# Shaping a minibinder against a DUF4304 protein

An arginine projects from a strand of the target, a DUF4304 domain-containing protein, placing a positive charge near a largely nonpolar patch. A helical minibinder of 73 residues was mutated stepwise against this surface. All structures and binding effects described here were predicted, not measured.

Target sequence: MNAKEKLLQKLSSLDSSGGIHRIHTALADAGFKYKGPANSQTLLYYFRSGGQEIGIAAIRGSPAVLSFPASFWRGRSSLGAALSKASCFYIEPEDCVSSSQYSAGQLRITTSSIEILLSIINEIIVPEAQEAGAQAWAN

Starting binder: MTKKVRKEIEEVIDLGFEVGDPDALTDDLKGIVKNAVDIDASEQMEELKEKIKKGDISKEEVFDVMEEVIDNN

Co-folded model of the target and the binder:
């Protein structure tokens, strides 16, 4: 079992909601690849475009959250609308003074948030990633 | 600092700057310090986190801070 698979197993085992497993499955089924060193508590999901790996979502453990890298999501209003709709699970970034180093927000992964998170993946993350890169799903 | 620990720090820094989550990054770095030299670096990581949030520090400078913390313990 390689490093990213061990990390996924560790994060999933610490998450009593089962939401991390469901989020991973949805992202992987959509064709996103993922990476994470074993000593991290973060899995980054990405697609490939023009020879680059473009991160679109991250799973963090303790607490279990789905986060949205600002490098991709800055200026994409679809996410802001979805975060507003999911406001009871939203964790605001504390210091939003630099868009290049700022997460666009975080959503708690819980039994009550999971269906909204899955809809964000299927209705926003996947279409926005497809729009951004022609090669995202070929690899 | 050993080659293994150096590689772990480099991978975590690259990931953290790509994700853009200073809290997650400094939590990961704190764990590496604890595993490597058995030191609770919470105070150092809070200072580092504030610099990262301000954009006052580069990936290379974060690595240098980590090297200093580990090599001095």

Initially, binder Asp21 and Asp27 formed salt bridges with that arginine, Arg60. On the binder's first helix, Leu15 and Val19 covered target Thr42 and Leu44, while Glu18 paired with target Lys35.

## Step 1: D14E, L15I and K53H

Together, D14E, L15I and K53H ranked better than the start and gave the new working design. Binder Ile15 kept leucine's contacts and added target Lys35, while position 14 still had no steady partner. In the third helix, His53 traded a glancing contact with target Gln101 for packing against Asp95 and Tyr102 and a hydrogen bond to the Asp95 backbone. No single mutation could be credited.

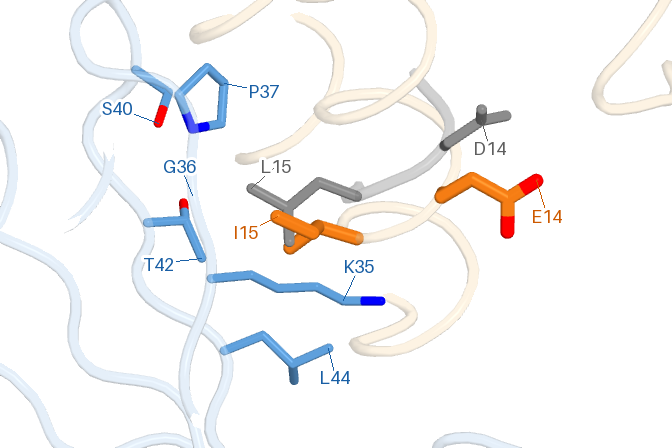
L15I and D14E near target Lys35, Thr42 and Leu44, with old side chains gray, new ones orange and target residues blue. Here and below, any dashes link polar atoms that lie close in one sampled model; the text follows the consensus of the predictions, so the two can differ.

## Step 2: E11K

E11K underperformed the working design in silico and was dropped. In the first helix, Glu11 had rested against target Gly36 and Pro37 and hydrogen-bonded to the Gly36 backbone. Lysine only grazed Pro37, suggesting a looser hold on this loop.

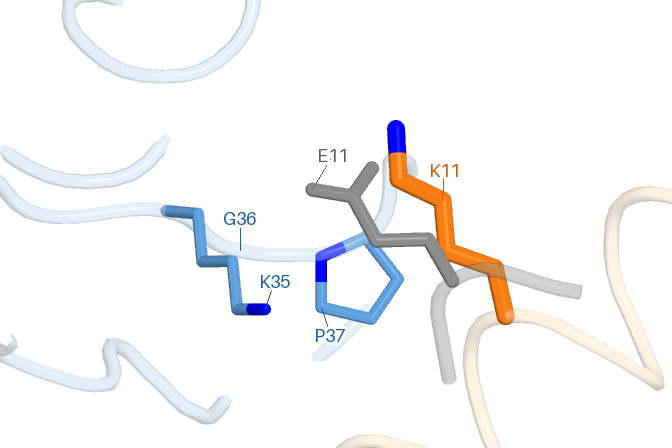
E11K beside target Lys35, Gly36 and Pro37.

## Step 3: E8K

With E8K, the design ranked worse, so glutamate stayed. Binder Glu8 had touched target Pro37 and hydrogen-bonded to Asn39, whereas lysine bonded to the Ala38 backbone. Further along the helix, Ile15 lost target Thr42 and Leu44, so the change may have unsettled neighboring packing.

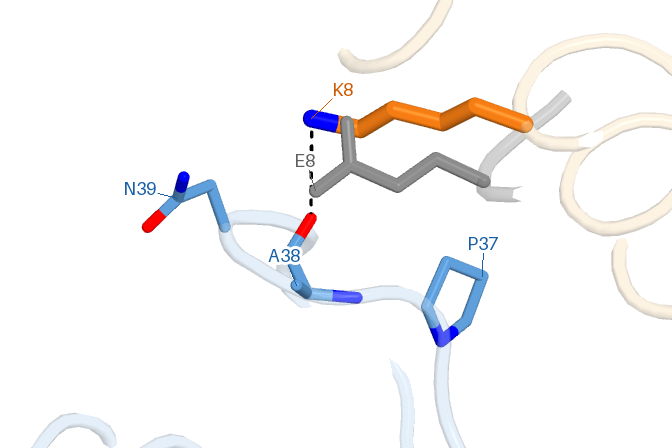
E8K with target Pro37, Ala38 and Asn39.

## Step 4: I15H

I15H ranked far better and was carried forward. Isoleucine had lain against target Lys35, Thr42 and Leu44. Histidine instead met Pro37 and hydrogen-bonded to Ser40 and Thr42, including the latter's backbone. Its ring can both donate and accept hydrogen bonds, which probably suited these hydroxyl-bearing residues. Binder Glu18 also regained a salt bridge to target Lys35, lost in step 1.

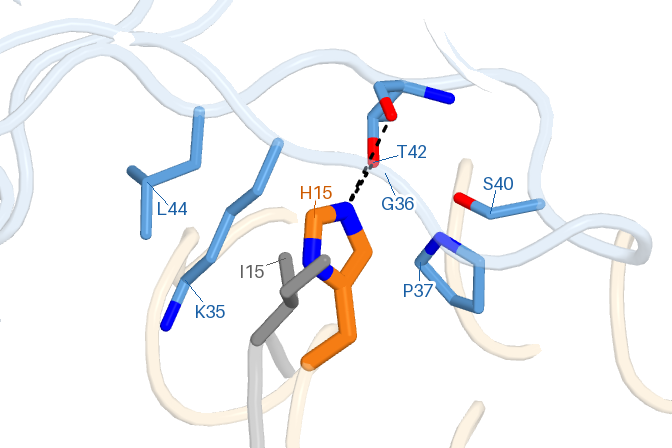
I15H among target Pro37, Ser40, Thr42 and Leu44.

## Step 5: V19I

The V19I variant ranked far worse and was discarded. At this first-helix position, both side chains contacted target Thr42, Leu44 and Ala58, so the local contacts did not explain the drop. The extra bulk may have acted indirectly in this pose: binder Val12 and Ile32 lost target Asn39, and Asp21 lost its hydrogen bond to target Gln106.

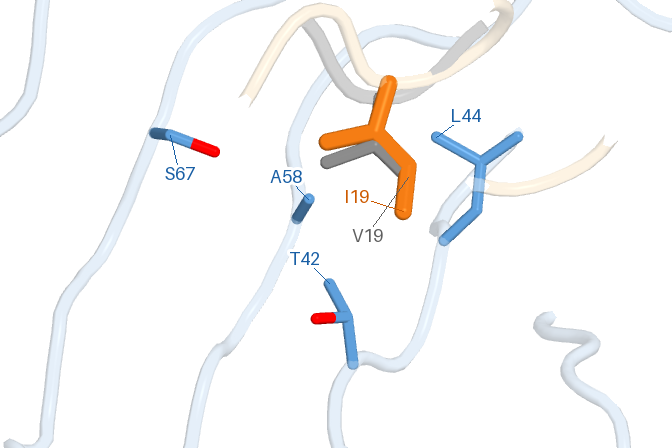
V19I facing target Thr42, Leu44 and Ala58.

## Step 6: H15F

H15F underperformed by a wide margin in silico, and histidine remained. Phenylalanine spread across the target from Lys35 to Leu44 but could not reproduce the hydrogen bonds to Ser40 and Thr42. Broader contact apparently did not compensate for their loss in this setting.

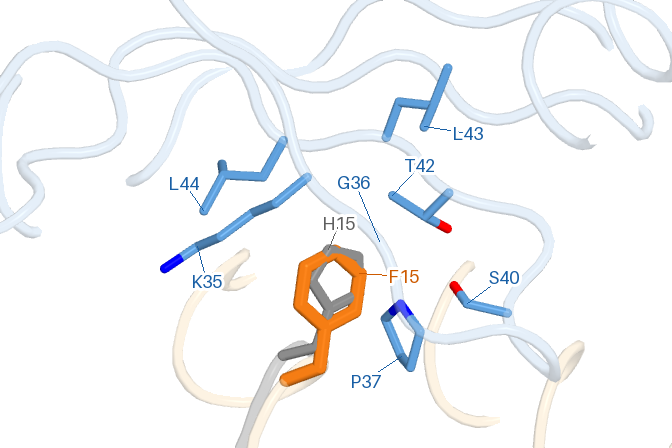
H15F alongside target Lys35, Pro37, Ser40, Thr42 and Leu44.

## Step 7: E18R

E18R ranked worse and was not kept. Arginine preserved the contact with target Leu44 and gained a salt bridge and a backbone-directed hydrogen bond at Glu53. However, it put a positive charge beside target Lys35, glutamate's former partner, and that repulsion may have outweighed the gains.

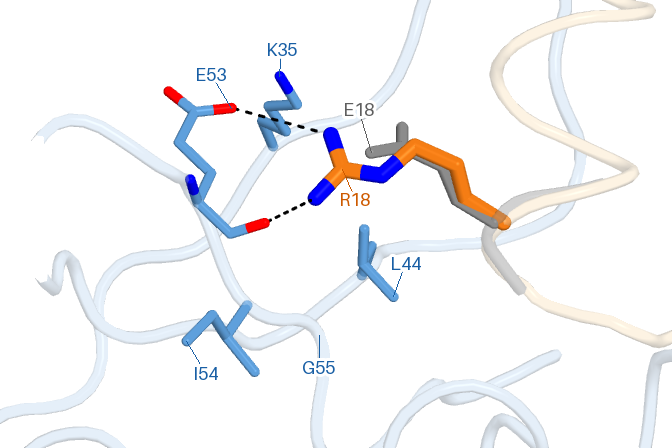
E18R near target Lys35, Leu44 and Glu53.

## Step 8: H15I, V19I, M45L and H53K

The combination of H15I, V19I, M45L and H53K outperformed the working design in silico and replaced it. The pose shifted. Binder Ile15 gave up histidine's hydrogen bonds to lie against target Lys35 and Leu44. Ile19 left target Thr42 and Leu44, kept Ala58, reached Pro69 and formed a main-chain hydrogen bond with Ala70. In the binder's third helix, neither Leu45 nor Lys53 had a steady target partner.

V19I had fared badly alone, and H15I reversed an earlier gain. Their effects probably depended on the pose, although no individual contribution was isolated.

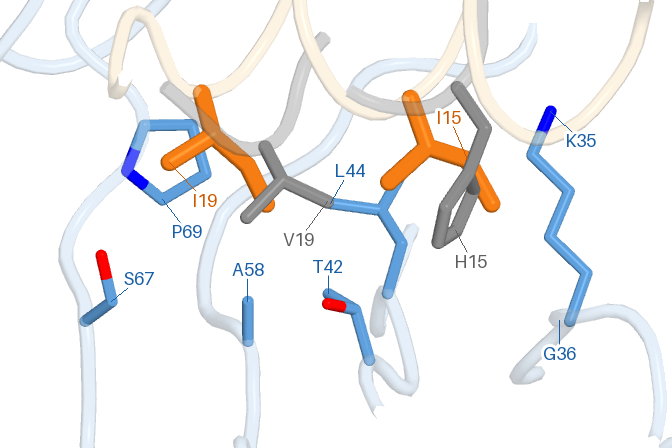
V19I and H15I with target Lys35, Leu44, Ala58 and Pro69.

## Step 9: E18M

E18M ranked better and joined the working design. After the shift, binder Glu18 had lost its salt bridge and was hydrogen-bonded to the backbone of target Gly55. Methionine instead nestled against target Leu44 and Glu53, while its backbone kept the bonds to Ser71 and added Ala70. A flexible, uncharged side chain plausibly suited a place between a leucine and an acid.

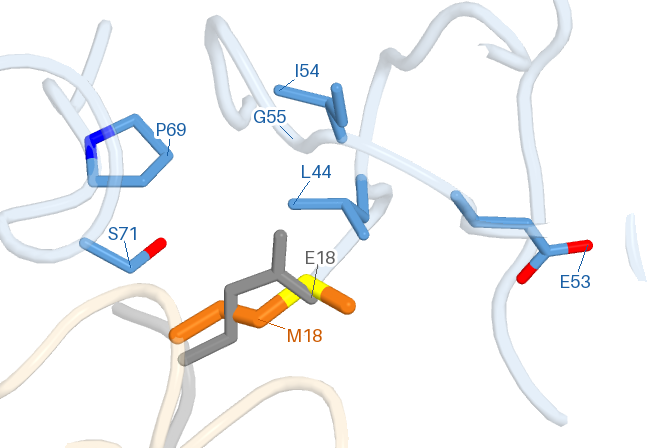
E18M beside target Leu44, Glu53, Gly55 and Ser71.

## Step 10: D21V

Introducing D21V made the design rank far worse, so aspartate stayed. This binder loop residue had only brushed target Gln106, and valine made similarly faint contacts with Tyr102, Ser103 and Gln106. These explained little. Binder Met18 did lose its backbone bond to target Ala70, perhaps because branched valine altered the loop's shape.

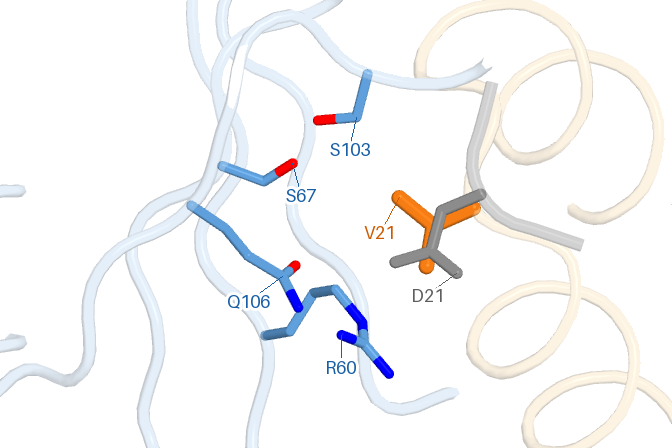
D21V near target Arg60, Ser103 and Gln106.

## Step 11: A24E

A24E underperformed in silico and was set aside. Both side chains at this second-helix position leaned on target Arg60, but glutamate formed no salt bridge with it. The unchanged contacts left the result unexplained, though space may have been limited.

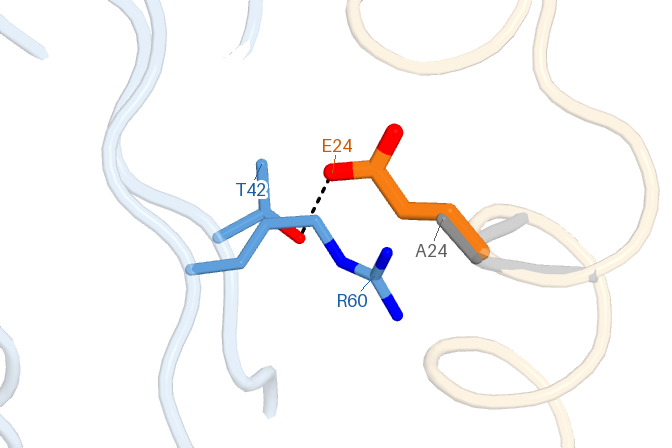
A24E with target Thr42 and Arg60.

## Step 12: E14D

E14D ranked about the same, and the working design kept glutamate. From the first helix, either acid paired with target Lys35 while lying near the like charge of Glu53. Side-chain length seemed to matter little here.

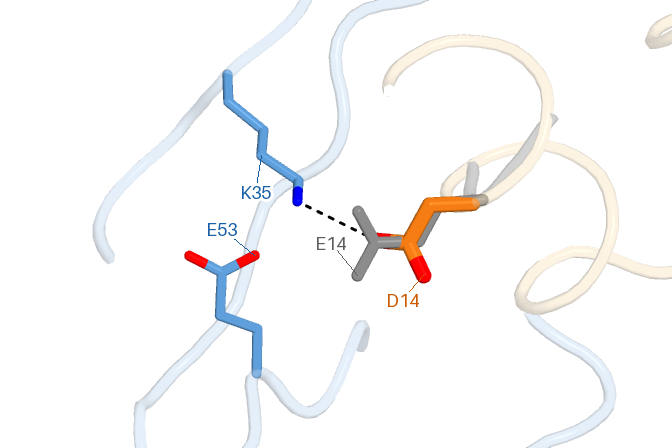
E14D alongside target Lys35 and Glu53.

## Step 13: V12K, I15N, M18L and A24V

Combining V12K, I15N, M18L and A24V gave a design that ranked far worse and was abandoned. The original residues had contacted target Pro37, Lys35, Leu44, Glu53 and Arg60. The variant could not be placed reliably on the target, so its contacts were unknown. Polar residues at binder positions 12 and 15 may have disrupted nonpolar packing, but no mutation could be singled out.

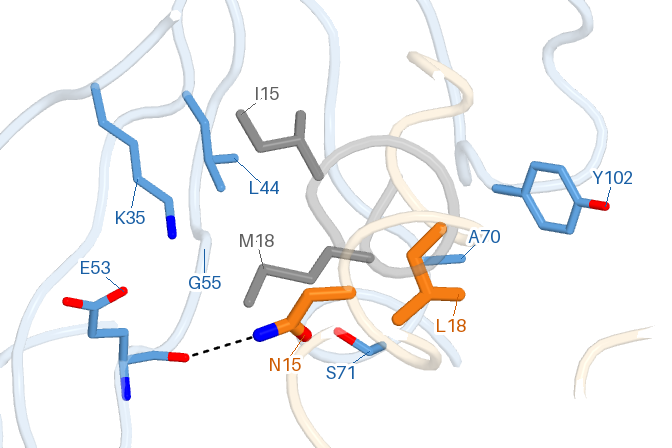
M18L and I15N with target Lys35, Leu44, Glu53 and Ser71.

## Step 14: I19F

I19F heavily underperformed in silico, leaving isoleucine in place. Phenylalanine retained target Ala58 and Pro69 and added Leu44, Ser67 and Phe68, but the main-chain bond to Ala70 disappeared. The larger ring may have held the two backbones apart.

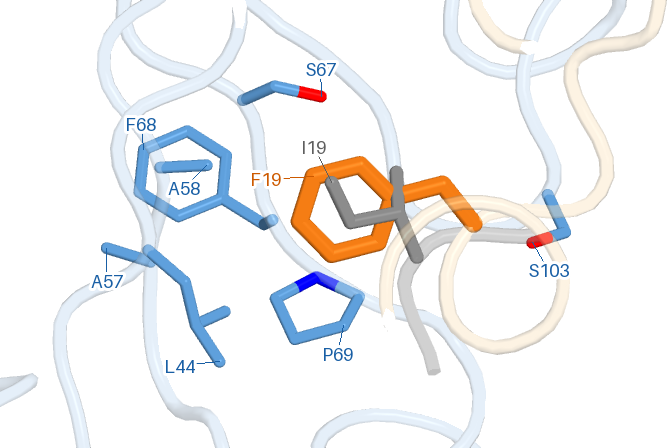
I19F among target Leu44, Ala58, Ser67, Phe68 and Pro69.

## Step 15: P22F

The P22F mutation ranked far worse and was rejected. Proline, at the start of the binder's second helix, had no lasting target contact, whereas phenylalanine reached target Tyr102. That added contact did not explain the decline; proline's rigidity may have helped organize the turn into the helix.

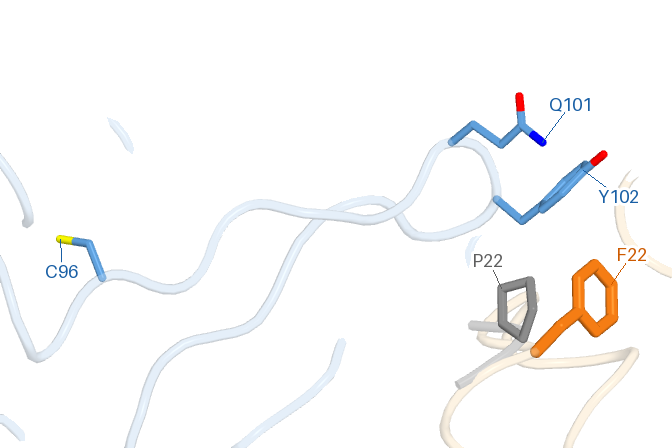
P22F near target Cys96, Gln101 and Tyr102.

## Step 16: D23T, D28E and K49R

With D23T, D28E and K49R, the design ranked worse, and none was retained. At previously unengaged positions, binder Thr23 hydrogen-bonded to target Asp95 and Arg49 formed a salt bridge with it. In the second helix, Glu28 still engaged target Ser40, Gln41 and Thr42 but lacked aspartate's salt bridge to Arg60. Binder Ala24 also lost Arg60. Releasing that arginine may have been costly, though the mutations were not tested separately.

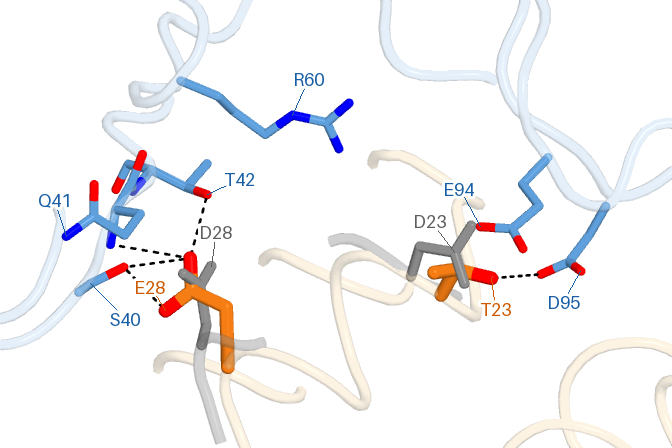
D28E and D23T with target Ser40, Thr42, Arg60 and Asp95.

## What this target wants from a binder

The best design came from step 9. It carried D14E, L15I, E18M, V19I and M45L, ranked far better than the start and had a confidently predicted interface.

Final binder: MTKKVRKEIEEVIEIGFMIGDPDALTDDLKGIVKNAVDIDASEQLEELKEKIKKGDISKEEVFDVMEEVIDNN

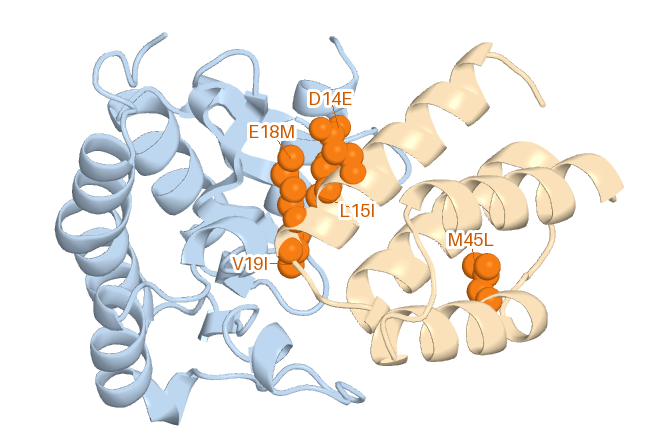
The final complex, with the target pale blue, the binder pale orange and side chains that differ from the start as orange spheres.

In the final pose, the predictions favored moderately sized nonpolar side chains on the binder's first helix: Ile15 and Met18 over target Leu44, and Ile19 against target Ala58 and Pro69, supported by backbone bonds to Ala70 and Ser71. His15 and Val19 suited the earlier pose. The predictions also favored glutamate at binder positions 8 and 11 along the target's Gly36 to Asn39 loop, and accepted either acid at 14 beside target Lys35. They preferred keeping Asp21 and Pro22 at the binder's turn, with small Ala24 and acidic Asp28 meeting target Arg60.

The changes to avoid, by these predictions, were positive charges at binder positions 8, 11 and 18, phenylalanine at 15, 19 and 22, valine at 21 and glutamate at 24.